Our target is a winged helix family transcriptional regulator from Lysobacter.

Here is the target sequence: MGDLTLRTMTCPDPPLLVFDDIAIDLNGRRLLRAGEEQPLDPRAFAVLCLLARSPGQVFSPEEILDEVWGHRRVPPGAVGQIVGVLRAALGDDVHQPRYLHAVRGYGYRFDRPDG

And here is the starting design, a minibinder of 68 residues: SRAEYIRRLFERLKREIEEEGRELPEARDAVVRELRRLYEKGASAEALRRYARNAKKALRWIRRRRNQ

In silico complex, binder last:
Amino acid sequence: MGDLTLRTMTCPDPPLLVFDDIAIDLNGRRLLRAGEEQPLDPRAFAVLCLLARSPGQVFSPEEILDEVWGHRRVPPGAVGQIVGVLRAALGDDVHQPRYLHAVRGYGYRFDRPDG
Amino acid sequence: SRAEYIRRLFERLKREIEEEGRELPEARDAVVRELRRLYEKGASAEALRRYARNAKKALRWIRRRRNQ
């Protein structure tokens, strides 16, 4: 209860997120699936971290650009292309997503599986 | 009882994770915190074992890369 005042308002990101066969090594900036590293460029990894650190939160493409690029001068569809790369790396299916959900008209959300 | 079995399982898996992650205290603590969350929310024995197995695998991989 007391932990909610300062820590949860500024709760530090965990250095390692693990669920199913996925591990996100935030300190080493690596994604592992089934114990095997999945190569991601730095922008794709940063988008993954933004979304996975706030499960359930919808981020608009503009918010993703602001947080990861720091500007909006990018080709159209750049965020969508990165989400596609992330789906492949996570073994996620765009038609039956487990992790990365497109919220039509709003943006993208990462869901943590319940187990 | 089943509750006591799950509690003992949680404590065993916690110790295994702590040993695996002894050189990675921040990652170790993050994984232990998640294991405890799953236990407190009533996760099955199978879910706890699965999480711990994958967490130990990730900790081993990270340790090997750090020690290169």

Nothing here is measured in the laboratory; the structures and the effects on binding are all computational predictions.

We begin in the binder's third helix, changing Tyr51 to Arg. The tyrosine rests against Val18, on a strand of the target. The predicted effect is reduced engagement of the target relative to the running best, which for now is the starting design. The variant cannot be placed on the target with confidence. A likely reason is that a flexible, charged arginine covers a nonpolar valine less well than an aromatic ring does.

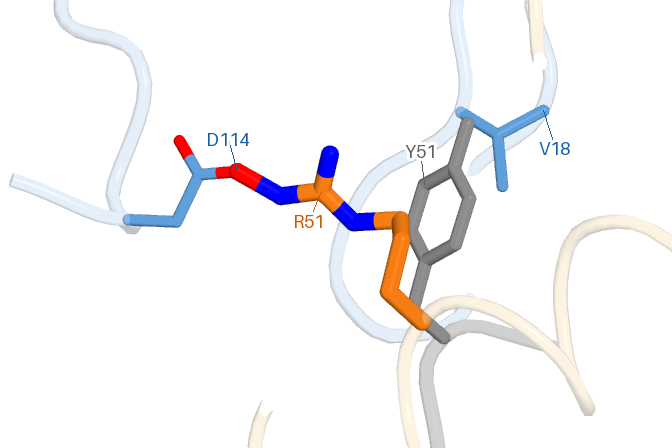
Binder Tyr51 to Arg near target Val18 and Asp114, with the old side chain in gray, the new one in orange and target residues in blue. Only one of the repeated predictions is pictured each time, with dashes for its possible hydrogen bonds; only those that persist from model to model count as bonds in the text.

Two turns along that helix, we change Leu59 to Trp. The leucine lies against the target's Leu16. With tryptophan in place, the binder is predicted to bind worse, so we keep leucine. No reliable bound arrangement emerges, and we can only infer that the broad, rigid ring fits poorly where two leucines meet.

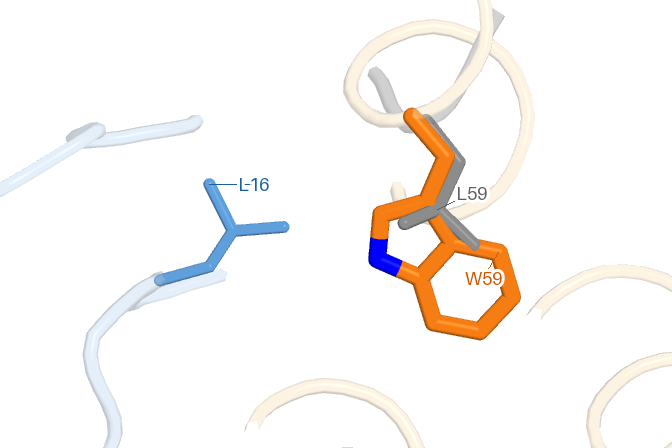
Binder Leu59 to Trp, beside target Leu16.

Now we cross to the binder's second helix for Arg33 to Ala. The arginine only grazes Pro14, in a target loop. Set against the running best, this variant is predicted to be a roughly equivalent binder, and it is not carried forward. Its placement is uncertain, but losing most of the side chain at so little cost suggests that the arginine contributes little.

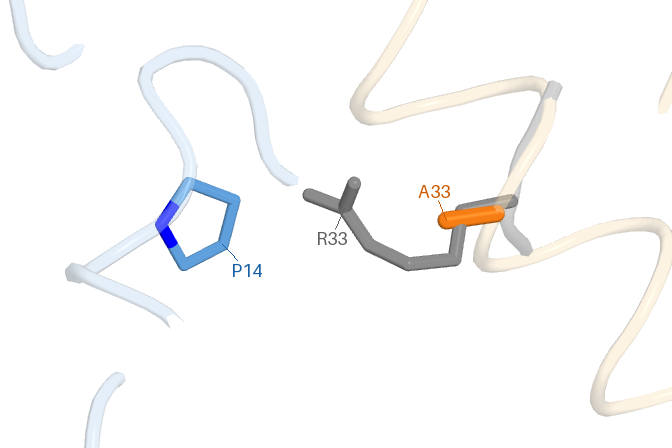
Binder Arg33 to Ala, beside target Pro14.

One turn back, we change the binder's Ala30 to Tyr. The alanine's methyl group sits on the target's Pro15. The modelled hold on the target is looser, and alanine stays. There is no trustworthy complex to inspect, though the helix may pass too close to this loop to leave room for a ring.

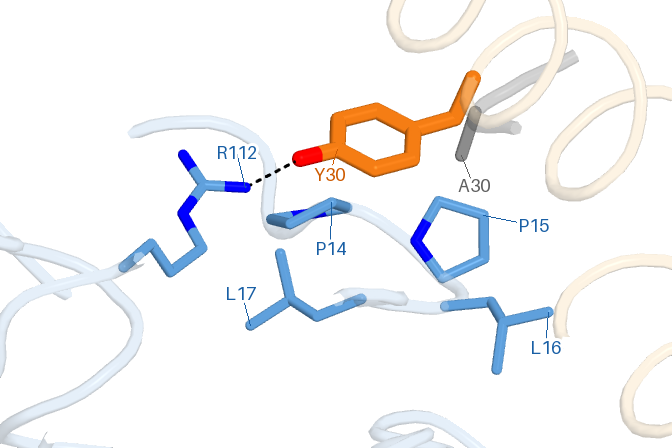
Binder Ala30 to Tyr, with target Pro14, Pro15, Leu16, Leu17 and Arg112.

The next step changes the binder's Arg33 to Ile, at the position that brushes the target's Pro14. Predicted engagement is comparable to that of the running best, which stays as it is. The isoleucine makes no lasting contact with the target. Since arginine, alanine and isoleucine fare alike, this position probably lies at the margin of the interface.

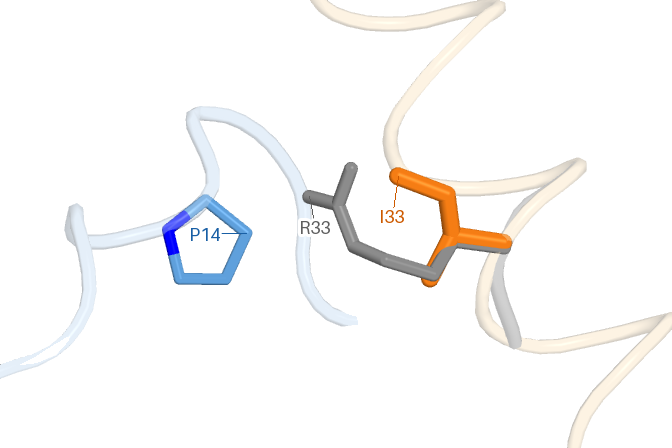
Binder Arg33 to Ile, beside target Pro14.

Back in the third helix, we change Leu59 to Glu, replacing a side chain that meets the target's Leu16. With glutamate there, the binder is expected to bind worse, and we set it aside. It finds no convincing position on the target. Burying a charge against leucine is generally costly, and together with the tryptophan result, this suggests a need for a nonpolar side chain of moderate size.

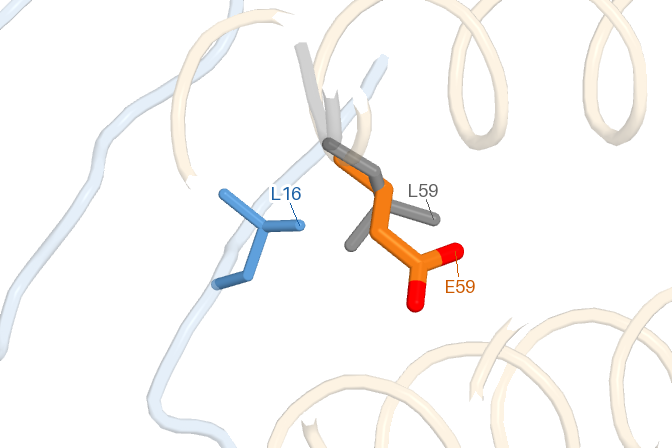
Binder Leu59 to Glu, beside target Leu16.

On the same helix, consider Lys57 to Glu. The lysine lies against Gly35, in a target loop. Compared with the running best, the glutamate variant is a weaker binder in the prediction, so lysine remains. How it would dock is unclear. One possibility is that a negative charge is unwelcome near the loop's backbone oxygens and the target's Glu37.

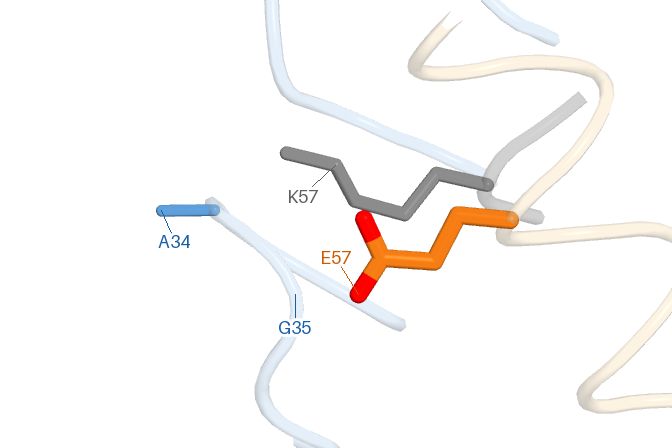
Binder Lys57 to Glu, with target Ala34 and Gly35.

Staying with that contact on the target's Gly35, we change the binder's Lys57 to Gln. The computed hold is neither appreciably tighter nor looser, and we continue with lysine. Glutamine only skims Gly35, while elsewhere the binder's Arg37 gains a salt bridge to the target's Asp114. So a positive charge at position 57 seems dispensable, even though a negative one appears to carry a cost.

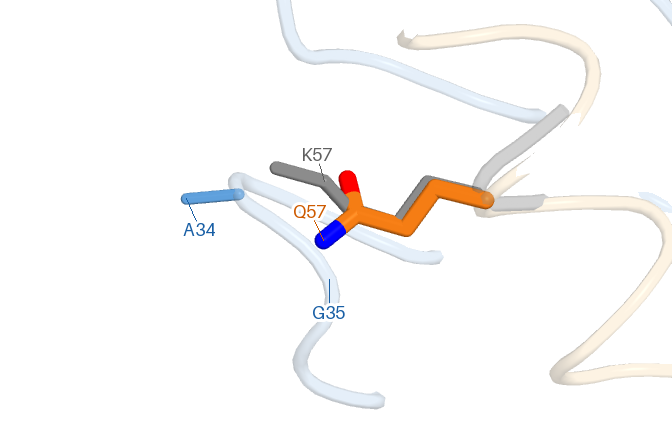
Binder Lys57 to Gln, with target Ala34 and Gly35.

We return to the second helix for Ala30 to Leu, where the alanine touches the target's Pro15. Predicted engagement falls relative to the running best, and the change is dropped. We get no dependable picture of the new contacts. Leucine would ordinarily suit a proline surface, so its sharing tyrosine's fate points toward size as the problem.

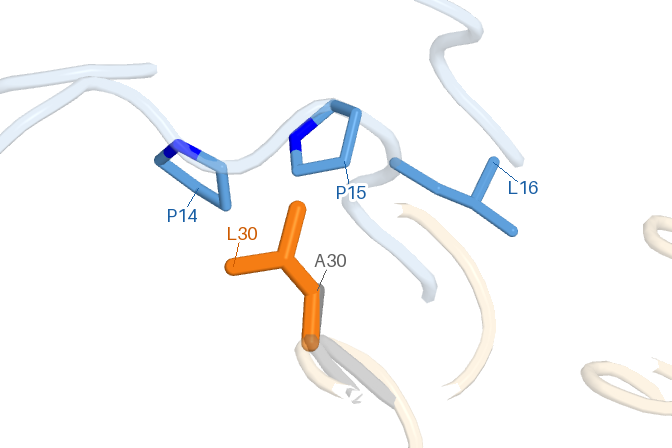
Binder Ala30 to Leu, overlaid on the earlier design's pose, with target Pro14, Pro15 and Leu16.

Next comes Ala55 to Lys, in the binder's third helix. This alanine makes only glancing contact with the target's Val18. With lysine in place, the design is predicted to bind worse, so we retain alanine. The bound geometry is unresolved, but a long, charged side chain may be hard to accommodate beside this nonpolar strand residue. Notice that a light contact does not guarantee that a position is free to vary.

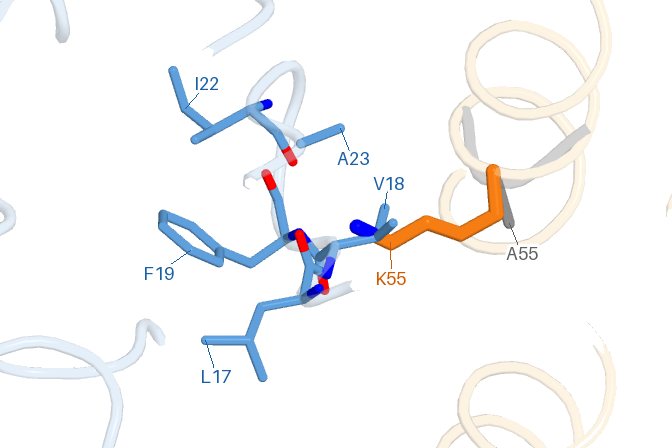
Binder Ala55 to Lys, overlaid on the earlier design's pose, with target Leu17, Val18, Phe19, Ile22 and Ala23.

In the second helix, we change Glu34 to Phe. The glutamate just reaches the target's Arg112. Set against the running best, this variant is computed to be a weaker binder, and we leave it behind. It has no well-defined placement. Perhaps the glutamate offers some attraction to the arginine, or perhaps the ring is too bulky; the contacts do not settle it.

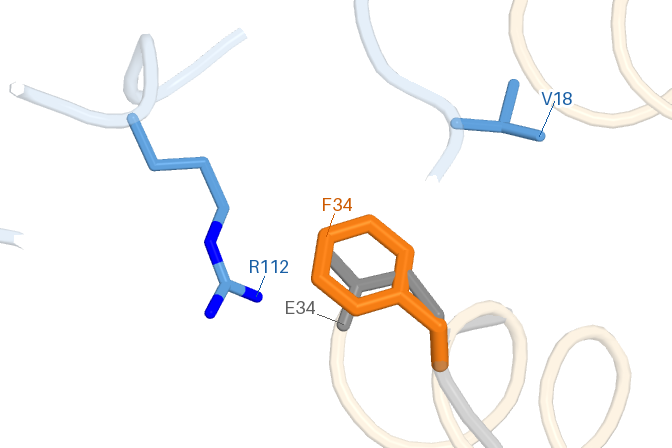
Binder Glu34 to Phe, overlaid on the earlier design's pose, with target Val18 and Arg112.

Now take Asn54 to Gly, in the binder's third helix. The asparagine forms a hydrogen bond to the backbone of the target's Asp20. The predicted hold loosens, and the running best is unchanged. No credible complex appears. Glycine has no side chain to offer the target and also tends to destabilize helices, and either could account for the result.

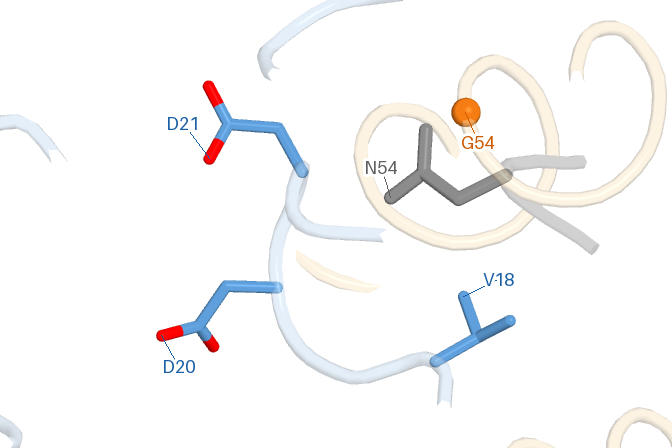
Binder Asn54 to Gly, with target Val18, Asp20 and Asp21.

Further along that helix, we change Trp61 to Tyr. The tryptophan lies across the target's Arg30, Leu32 and Glu37. Predicted engagement is greatly improved, and this variant becomes the running best. Tyrosine keeps the packing against Arg30 and Leu32 and adds a hydrogen bond to Glu37. Meanwhile, the binder's Asn54 gains contact with the target's Val18 and Asp21, plus a hydrogen bond to the backbone of its Ile22. Plausibly, the hydroxyl suits the carboxylate, while the smaller ring lets the helix settle more snugly.

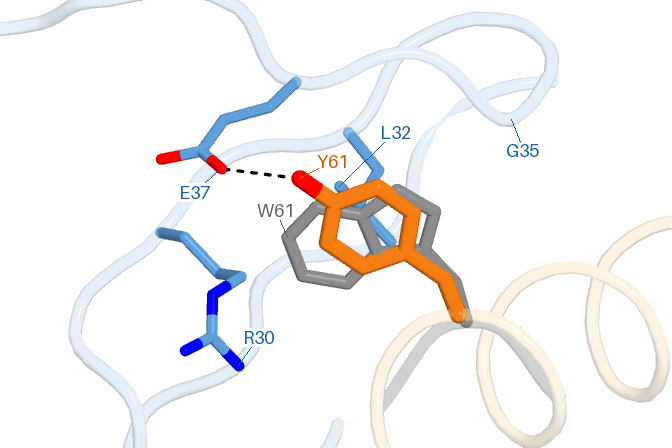
Binder Trp61 to Tyr, with target Arg30, Leu32, Gly35 and Glu37.

Carrying Tyr61 forward, we change Val31 to Leu in the binder's second helix. The valine touches the target's Leu16. With leucine in its place, the binder is expected to bind far worse, so valine stays. We cannot say with confidence where this variant sits. Both side chains are nonpolar, which suggests that the extra length or different branching upsets a close fit.

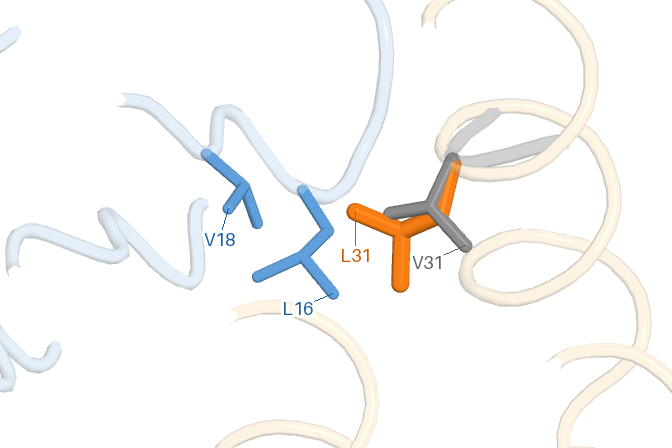
Binder Val31 to Leu, overlaid on the earlier design's pose, with target Leu16 and Val18.

At the same contact with the target's Leu16, we change the binder's Val31 to Ala. Against the running best, the alanine variant is predicted to be a much weaker binder, and it is not kept. Its placement is also in doubt. With both a larger and a smaller side chain faring badly, valine's particular shape seems to matter, whether against the target or within the binder's own fold.

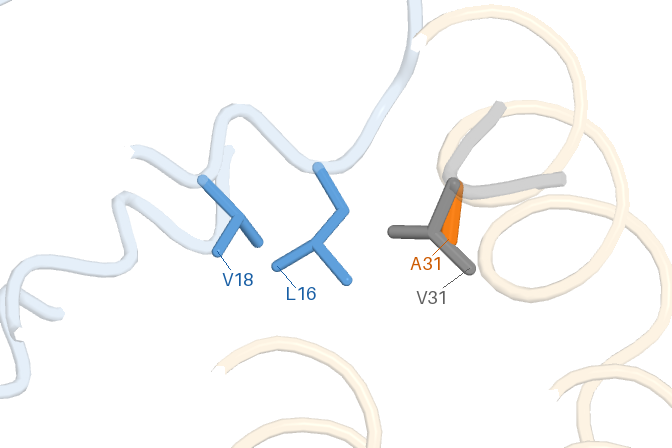
Binder Val31 to Ala, with target Leu16 and Val18.

Now we change the binder's Tyr61 to Arg. The tyrosine rests on the target's Arg30 and Leu32 and hydrogen bonds to its Glu37. The modelled hold is far looser, so we keep tyrosine. No clear binding arrangement survives. Arginine could in principle pair with Glu37, but it gives up the aromatic ring and would bring positive charge toward Arg30, which may outweigh that attraction.

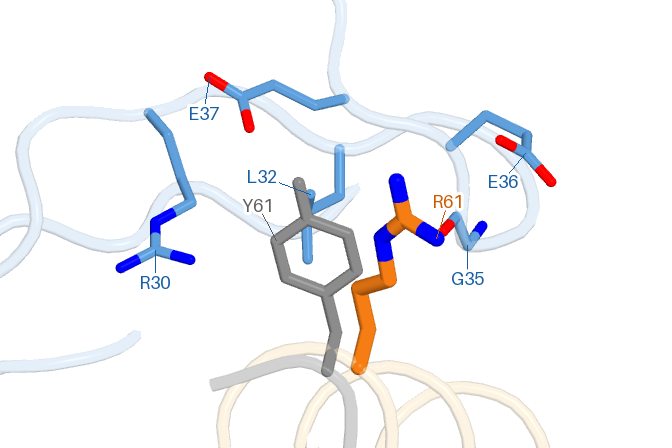
Binder Tyr61 to Arg, with target Arg30, Leu32, Gly35, Glu36 and Glu37.

In the second helix, we change Ala27 to Tyr. The alanine sits against the target's Leu16. Computed engagement rises greatly relative to the running best, and we adopt the change alongside Tyr61. The new ring spans the target's Pro15, Leu16 and Asp25, and the tyrosine hydrogen bonds to Asp25. Some contacts go: the binder's Val31 leaves Leu16, and its Asn54 no longer lies against the target's Val18 and Asp21. Covering a nonpolar patch while reaching a carboxylate at its edge apparently more than repays those losses.

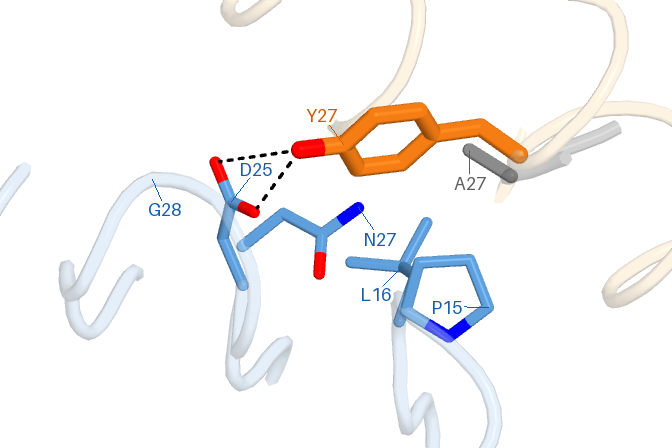
Binder Ala27 to Tyr, with target Pro15, Leu16, Asp25, Asn27 and Gly28.

With both of those tyrosines present, we change Asn54 to Thr in the third helix. The asparagine still has its hydrogen bond to the backbone of the target's Asp20. With threonine in place, the binder is predicted to bind better, and it becomes the running best. Threonine preserves that bond and nestles against the target's Val18, Asp20, Asp21 and Ile22. Elsewhere, the binder's Ala58 gains contact with the target's Leu16 as the binder's Ile62 loses it, and the binder's Arg65 stops leaning on the target's Arg30. A compact side chain bearing both a hydroxyl and a methyl probably suits this partly polar, partly greasy spot.

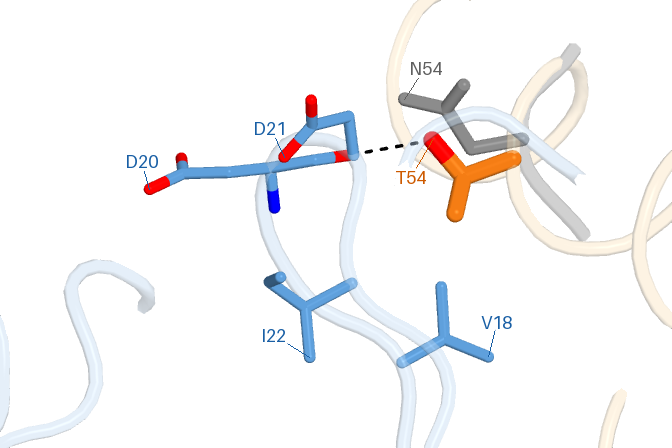
Binder Asn54 to Thr, with target Val18, Asp20, Asp21 and Ile22.

That gives us the best design overall, which carries Trp61 to Tyr, Ala27 to Tyr and Asn54 to Thr. It is predicted to bind far better than the start, and its interface is modelled with confidence.

Here is its sequence: SRAEYIRRLFERLKREIEEEGRELPEYRDAVVRELRRLYEKGASAEALRRYARTAKKALRYIRRRRNQ

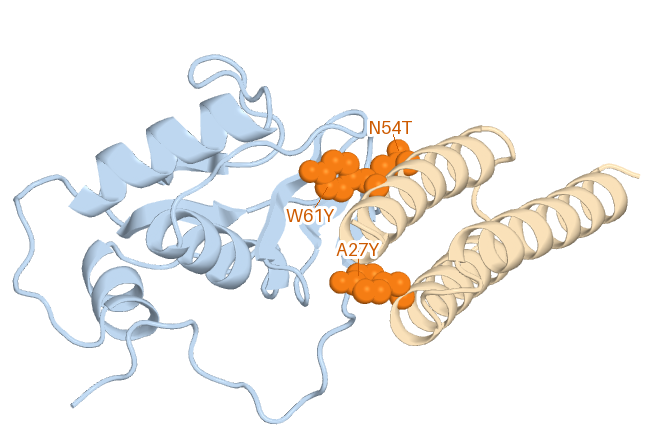
The whole final complex, with the target in pale blue, the binder in pale orange and the binder's Tyr27, Thr54 and Tyr61 side chains as orange spheres.

So what does this target want from a binder? The predictions favor tyrosine at binder positions 27 and 61, each laying a ring on a target leucine and hydrogen bonding to a nearby acid: Leu16 and Asp25 for the first, Leu32 and Glu37 for the second. At binder position 54 they favor threonine, which combines close packing with a bond to the target's backbone.

Around these, they favor keeping the binder's aromatic Tyr51 over the target's Val18, small residues at binder positions 30 and 55, valine at 31, glutamate at 34 and leucine at 59, although these were all tested before the interface took its final form. The binder's Arg37 forms a salt bridge with the target's Asp114, but no step isolates its worth. Binder position 33 looks tolerant, and 57 accepts lysine or glutamine.

As for what to avoid on the binder, the predictions argue against bulk at 30, resizing 31 and glycine at 54, as well as phenylalanine at 34 and tryptophan at 59. They also disfavor negative charge at 57 or 59, and long, positively charged side chains at 51, 55 or 61.